# Substitutions in a minibinder against a Solirubrobacter peptidase YpeB-like protein

The target was a peptidase YpeB-like protein from Solirubrobacter.

Target sequence: MKKRTLAALTTATAVTAGTAFAVTGATAASSSDAVRAVQTASKGVTAKPYELDRERNRWEVTFADGTQKHVSLDGRKVTKTTRDDRDAEVNRARVSLVTALRNAAPRAGNTQLTDADIDADDGQLVWQIGFANDTDVDVDARTGKVLRVEKD

Starting binder sequence: DKEKLKELKEQYEKLYQKWTKTLDELEKNPDKKEKEQLLNTIYSYIAQMQALFKQIFELEEKIAAQ

All structures and effects described here were computed by a prediction model rather than measured, and may not reflect real binding.

## Phe57Asn + Glu60Gln + Glu61Asp

Following Phe57Asn + Glu60Gln + Glu61Asp, predicted binding fell far below that of the parent (the best design so far, here the starting one). In the parent's second helix, Phe57 had rested against target Val35, Arg36 and Gln39, Glu61 had formed salt bridges with target Arg36 and Arg76, and Glu60 had lacked a steady partner. The mutant could not be placed reliably on the target. Removing the ring and shortening the acid were both plausible causes.

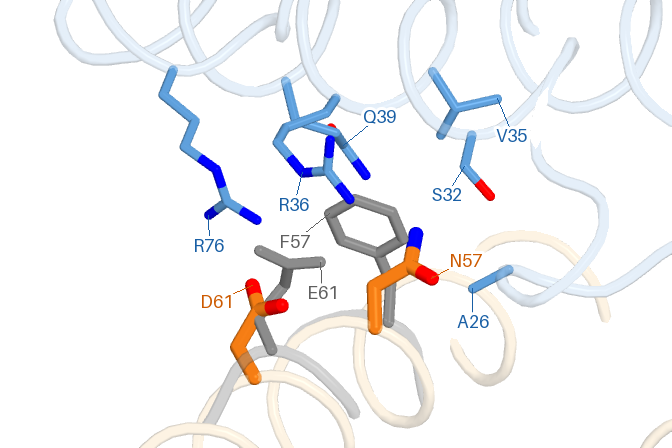
Phe57Asn and Glu61Asp, overlaid on the parent's pose, with old side chains gray, new ones orange and target residues, including Val35, Arg36, Gln39 and Arg76, blue. The close-ups each come from a single predicted structure, whose polar contacts are dashed; the text counts only contacts that most of the models share.

## Leu26Glu + Leu39Tyr + Phe57Met

The Leu26Glu + Leu39Tyr + Phe57Met mutant was predicted to bind the target far worse. Both binder leucines had only grazed target Thr143, with Leu39 also near target Arg142. Methionine kept position 57 hydrophobic but lacked the flat ring. No dependable pose emerged, and the three effects could not be separated.

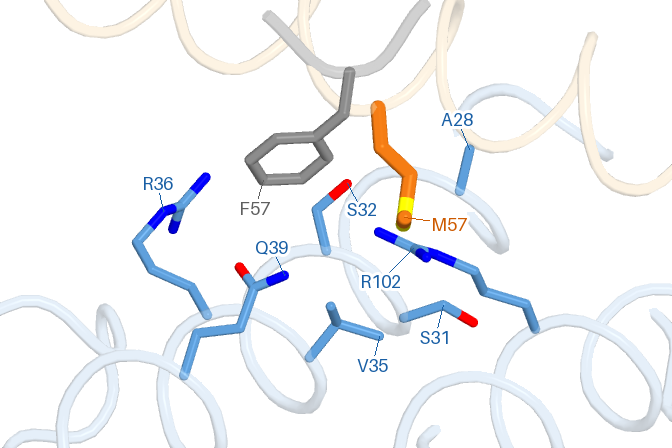
Phe57Met beside target Val35, Arg36 and Gln39.

## Thr20Gln

Predicted affinity for Thr20Gln was improved, and this mutant became the parent. Thr20, in the binder's first helix, had made no lasting contact, whereas glutamine hydrogen-bonded to target Asn103. The binder shifted, and its Tyr16 also gained a hydrogen bond to Asn103. The longer side chain probably carried a polar group across a gap that threonine could not span.

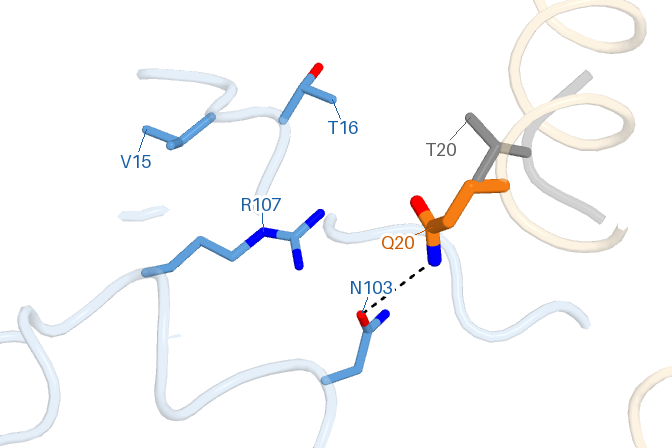
Thr20Gln with target Val15, Thr16, Asn103 and Arg107.

## Lys9Gln

What Lys9Gln did, in essence, was reduce predicted binding. Binder Lys9 had lain against target Phe21, presumably through its long hydrocarbon stem, while glutamine found no steady partner. As the pose moved, binder Tyr12, Tyr16 and Phe53 lost their respective contacts with target Phe21, Asn103 and Gln39. A salt bridge gained between binder Glu61 and target Arg36 evidently did not compensate.

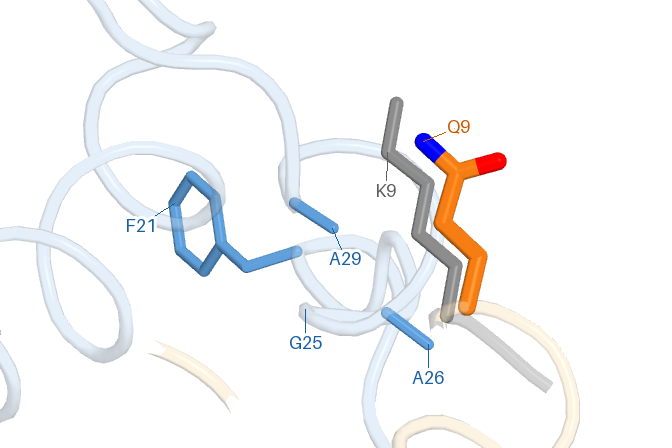
Lys9Gln near target Phe21, Ala26 and Ala29.

## Asp1Asn + Leu23Asn + Phe53Asn

Placed in the parent, Asp1Asn + Leu23Asn + Phe53Asn seemed highly unfavorable to modelled binding. Binder position 1 had no stable contact in either form. Leu23 had touched target Thr143 and Lys145, but Asn23 kept only Lys145. Asn53 gave up the ring's packing against target Val35 and Gln39, stayed against Val98 and Arg102, and hydrogen-bonded to Thr99, Arg102 and, through backbone, Gln39.

In the altered pose, binder Trp19 reached target Lys145, while binder Tyr12 left target Phe21 and binder Tyr16 lost its bond to target Asn103. No single substitution could be blamed.

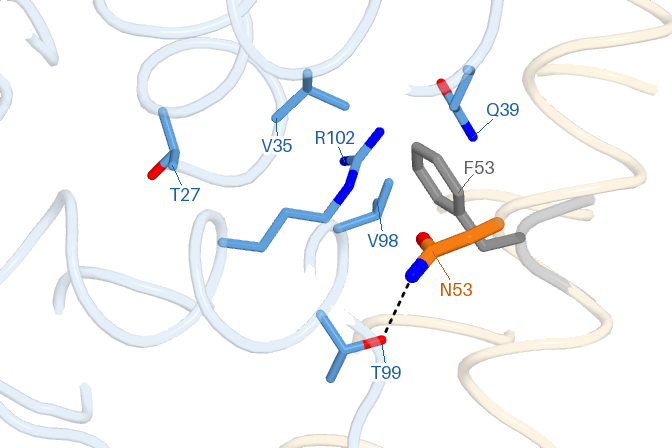
Phe53Asn among target Val35, Gln39, Val98, Thr99 and Arg102.

## Glu61Gln

In the prediction, Glu61Gln looked like a far worse binder than the parent and had no well-defined pose. Binder Glu61 had only skimmed target Lys43 and Arg76, so direct contacts did not explain so large a loss. Because glutamine is similar in size but neutral, longer-range attraction to these basic residues may have mattered.

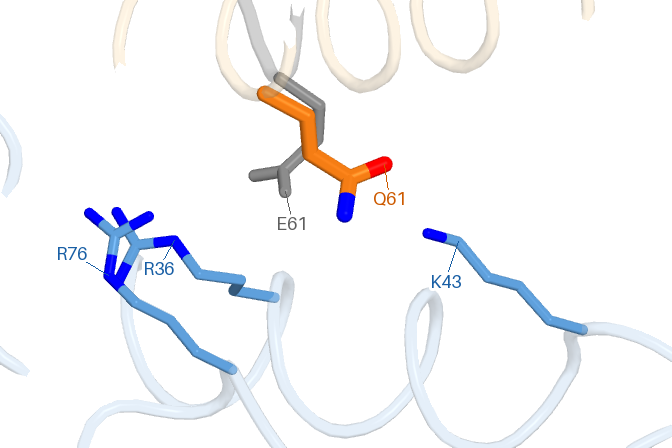
Glu61Gln with target Arg36, Lys43 and Arg76.

## Glu13Val + Tyr43Asp + Met49Gln

Following Glu13Val + Tyr43Asp + Met49Gln, the complex showed severely impaired predicted binding, and its geometry was uncertain. Binder Glu13 had brushed the target from Thr19 to Ala22, binder Tyr43 had leaned on target Arg94, and Met49 had made no persistent contact. Loss of the tyrosine ring could have contributed, as could valine's low tendency to form helices.

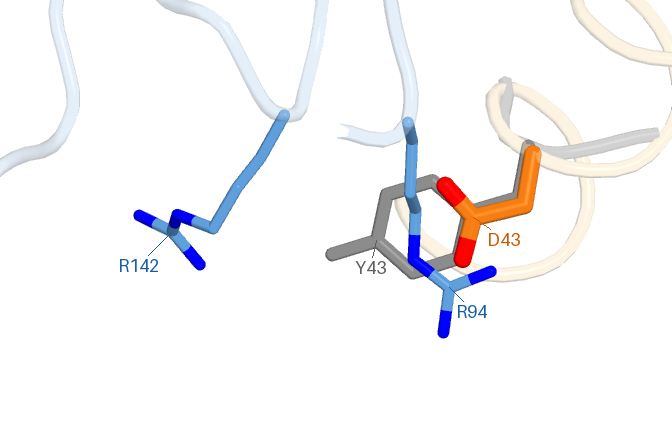
Tyr43Asp, overlaid on the parent's pose, beside target Arg94 and Arg142.

## Tyr16Phe

The Tyr16Phe mutant was expected to bind the target far worse. Binder Tyr16 had hydrogen-bonded to target Asn103 and the backbone of Gly18. Phenylalanine, lacking the hydroxyl, made neither bond and scarcely reached Asn103. The binder also moved, separating its Tyr12 from target Phe21. In this parent, the hydroxyl apparently helped hold the first helix in place.

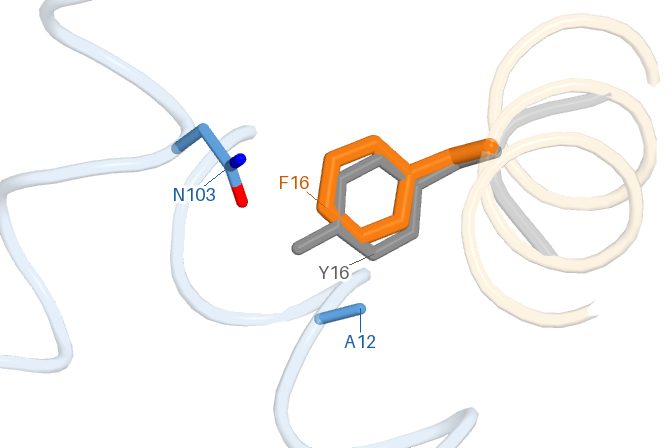
Tyr16Phe near target Ala12 and Asn103, with the parent overlaid on the mutant's pose.

## Gln50Phe

Computed affinity for Gln50Phe was severely compromised. Gln50, in the binder's second helix, had hydrogen-bonded to the target backbone at Arg94 and Ser96 and to the side chains of Ser96 and Thr99, while also packing against the latter two. Phenylalanine merely rested on Ser96. An amide can both donate and accept hydrogen bonds, which probably suited this polar site as a hydrocarbon ring could not.

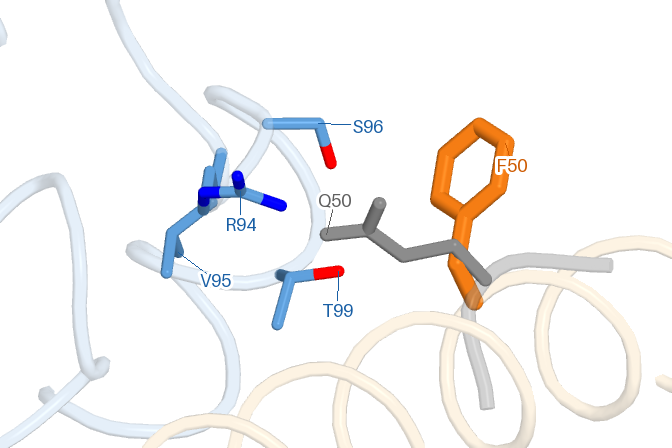
Gln50Phe with target Arg94, Val95, Ser96 and Thr99.

## Phe57Thr

The effect of Phe57Thr was to reduce predicted binding sharply. The binder's ring had lain against target Arg36 and Gln39, whereas threonine hardly touched Gln39. The pose changed, and binder Tyr16 and Trp19 lost contacts with target Asn103, as did binder Phe53 with Gln39. This isolated substitution suggested that position 57 needed a broad surface to cover those long target side chains.

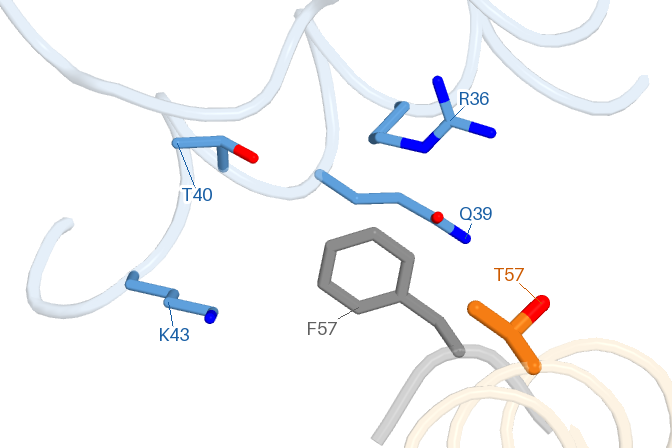
Phe57Thr beside target Arg36, Gln39, Thr40 and Lys43.

## Glu27Trp

Introduced into the parent, Glu27Trp appeared strongly unfavorable to predicted binding. Binder Glu27 had both packed against target Lys145 and formed a salt bridge with it. The mutant gave no trustworthy pose, but lost charge pairing or added bulk could have accounted for the decline.

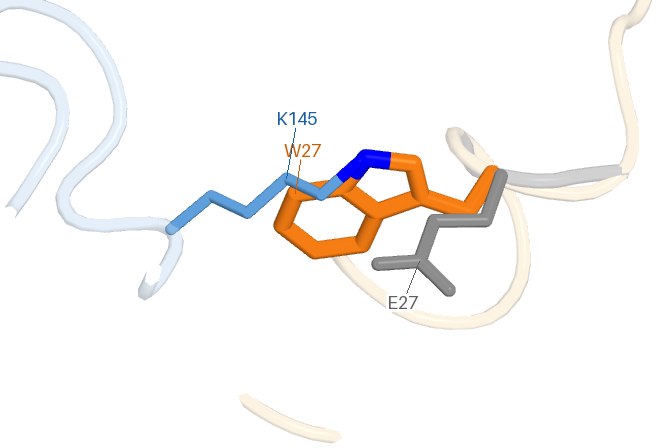
Glu27Trp, overlaid on the parent's pose, next to target Lys145.

## Tyr16Phe + Met49Gln + Phe53Asn

As modelled, Tyr16Phe + Met49Gln + Phe53Asn looked like a better binder than the parent, and all three substitutions were carried forward with Thr20Gln. Binder Phe16 again lacked the tyrosine's hydrogen bonds, and position 49 still had no steady partner. Asn53 kept the packing against target Val98 but exchanged the ring's other contacts for a hydrogen bond to Arg102 and a backbone hydrogen bond with Gln39. Binder Trp19 traded target Asn103 for Lys145, binder Phe57 gained target Thr40, and binder Leu23 left target Thr143.

Tyr16Phe alone had been very costly, and Phe53Asn had belonged to another poorly rated mutant, so the gain appeared to depend on the combination. The contacts did not fully explain it.

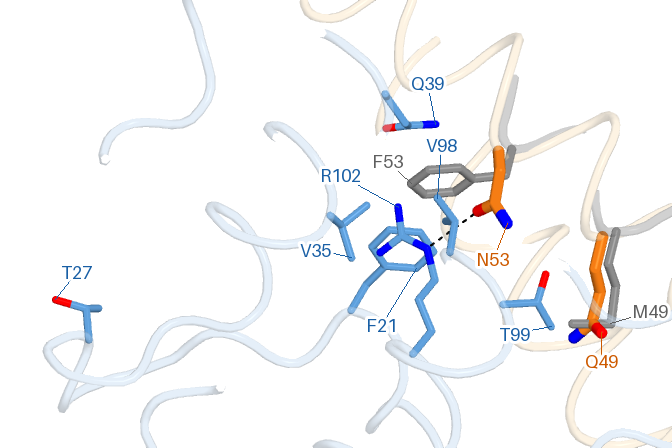
Phe53Asn and Met49Gln with target Phe21, Gln39, Val98 and Arg102.

## Tyr12Lys + Tyr43Phe + Gln50Glu

Following Tyr12Lys + Tyr43Phe + Gln50Glu, predicted binding was far weaker than in the new parent. Binder Tyr12 had nestled against target Phe21 and Arg102, while lysine brought a probably repulsive positive charge near that arginine. Phe43 retained target Arg94 but lost the packing and hydrogen bond with Arg142. Glu50 kept its bonds to target Ser96 and Thr99 but not to the Arg94 backbone. The binder shifted, also losing packing at its Trp19, Asn53 and Phe57.

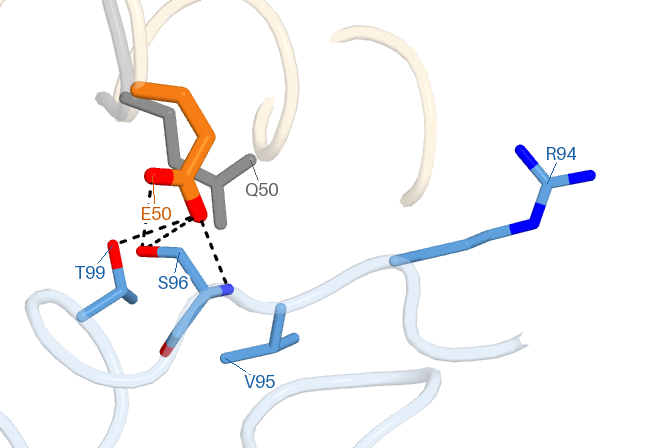
Gln50Glu with target Arg94, Val95, Ser96 and Thr99.

## Ile46Leu

The Ile46Leu mutant was predicted to bind the target worse. Leucine preserved isoleucine's contacts with target Val95 and Thr143 and added Arg94. The binder repositioned, bringing its Lys9 and Tyr12 against target Ala29, but its Gln50 lost the bonds to the target backbone and its Trp19 left target Lys145. Different branching thus seemed enough to disturb a neighboring hydrogen-bond network, despite the added packing.

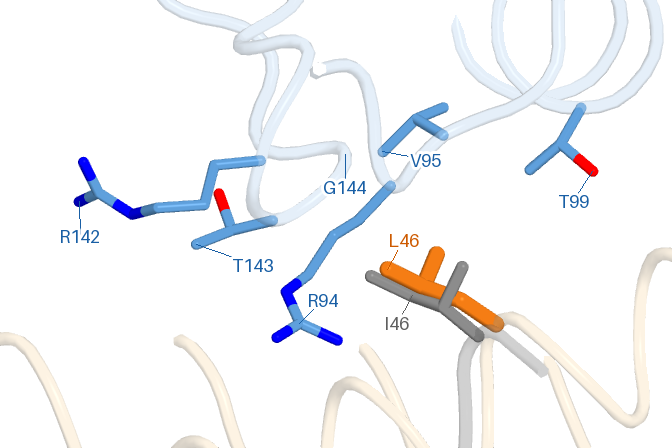
Ile46Leu among target Arg94, Val95 and Thr143.

## Tyr43Phe + Phe57Pro + Glu61Asp

Expected affinity for Tyr43Phe + Phe57Pro + Glu61Asp was greatly compromised. Binder Phe43 stayed against target Arg94 and Arg142 but lacked the hydrogen bond to the latter. Proline, which tends to disrupt helices, surrendered the ring's contacts with target Gln39, Thr40 and Lys43 and only grazed Arg102. Position 61 switched its salt bridging from target Lys43 to Arg36 and Arg76, and binder Tyr12 lost target Arg102. The new charge pairs apparently could not offset the losses.

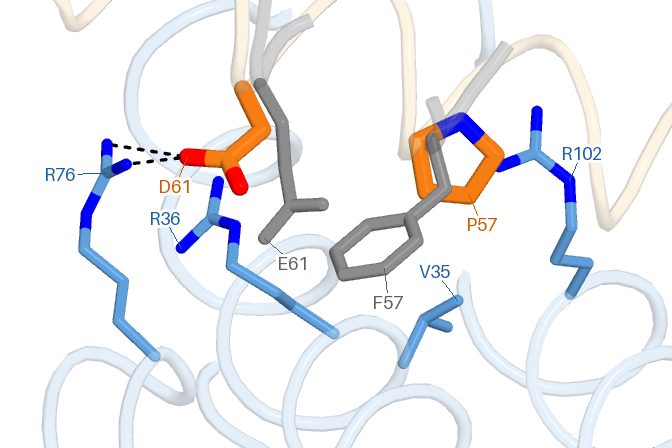
Phe57Pro and Glu61Asp near target Arg36, Arg76 and Arg102, with the parent overlaid on the mutant's pose.

## Phe16Met + Leu23Glu + Glu27Lys

What Phe16Met + Leu23Glu + Glu27Lys did was greatly reduce modelled binding, leaving no reliable pose. Binder Phe16 had been in marginal contact with target Asn103, while binder Leu23 and Glu27 had held target Lys145 by packing and a salt bridge, respectively. Charge reversal opposite that lysine was a likely contributor, although it was not tested alone.

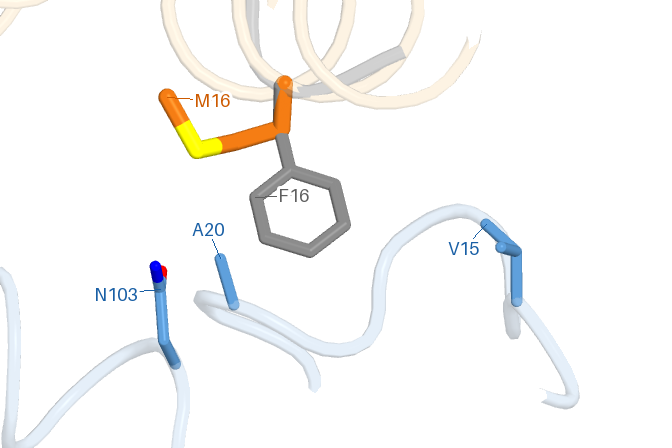
Phe16Met, overlaid on the parent's pose, with target Val15, Ala20 and Asn103.

## Glu13Met + Trp19Asn + Tyr43Asp

In the parent, Glu13Met + Trp19Asn + Tyr43Asp seemed very unfavorable to computed binding. Binder Met13 settled against target Phe21, which glutamate had only brushed. Asn19 preserved the hydrogen bond to the target's Thr143 backbone but lost tryptophan's packing against Gly144 and Lys145. Asp43 gained a salt bridge with target Arg94 and abandoned Arg142. In the shifted pose, binder Tyr12 and Phe16 engaged target Asn103, but the lost aromatic surfaces may have outweighed such gains.

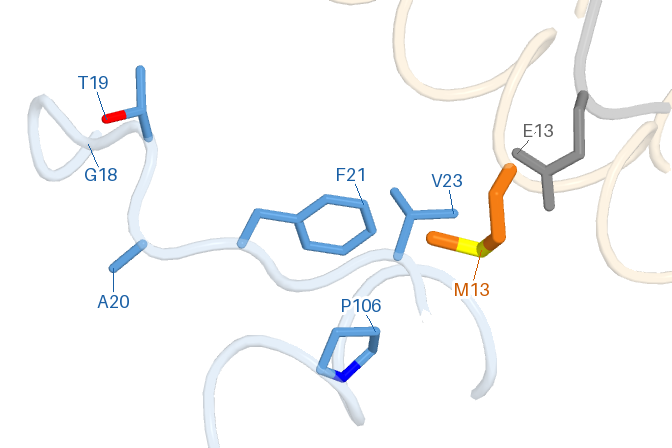
Glu13Met beside target Thr19, Ala20 and Phe21.

## Asn29Ser

The Asn29Ser mutant looked, by prediction, like neither a better nor a worse binder than the parent, which was retained. Neither side chain at this binder loop position made a steady contact with the target, consistent with the neutral result.

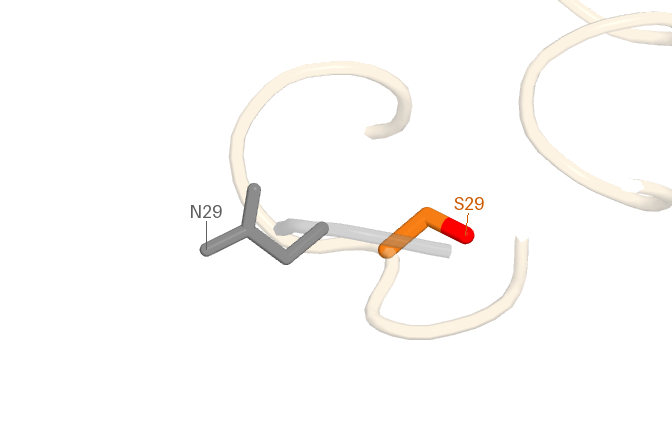
Asn29Ser, with no target residue close enough to be drawn.

## The resulting design and what the predictions favored

The best design was Tyr16Phe + Thr20Gln + Met49Gln + Phe53Asn. It was predicted to bind far better than the starting design, and its interface was modelled with confidence.

Final binder sequence: DKEKLKELKEQYEKLFQKWQKTLDELEKNPDKKEKEQLLNTIYSYIAQQQALNKQIFELEEKIAAQ

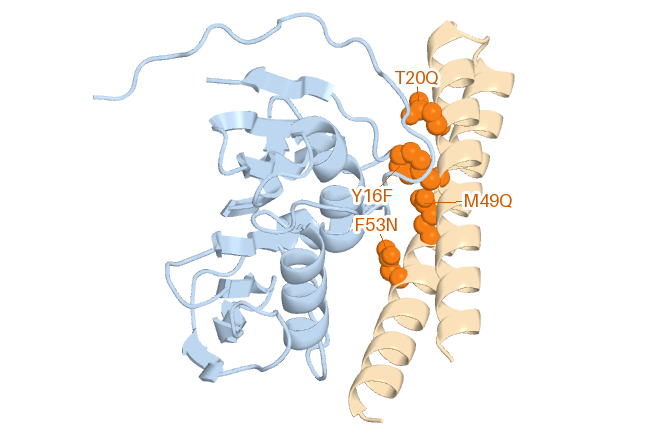
The whole final complex, with the target pale blue, the binder pale orange and side chains that differ from the start as orange spheres.

On the binder's first helix, the predictions favored long or aromatic side chains, Lys9 and Tyr12, against target Phe21. The target loop from Thr143 to Lys145 was met by a large aromatic hydrogen-bond donor at 19, a hydrophobic residue at 23 and an acid at 27. Glutamine at 20 was the only substitution to improve predicted binding alone, although its bond to target Asn103 was not among the final design's steady contacts.

On the second helix, they favored Ile42 and Ile46 against target Thr143, tyrosine at 43 against target Arg94 and Arg142, and glutamine at 50 bonded to target Arg94, Ser96 and Thr99. Position 57 did best with phenylalanine over target Gln39, and position 61 with glutamate near target Lys43. Asn53, bonded to target Arg102, was favored only together with Phe16 and Gln49.

The predictions argued against removing the binder's acids at 27 and 61, shrinking the side chain at 57, replacing the amide at 50 or changing the branching at 46. Less directly, they discouraged positive charges opposite target Arg102 and Lys145, and small polar residues in place of the binder's rings at 19 and 43.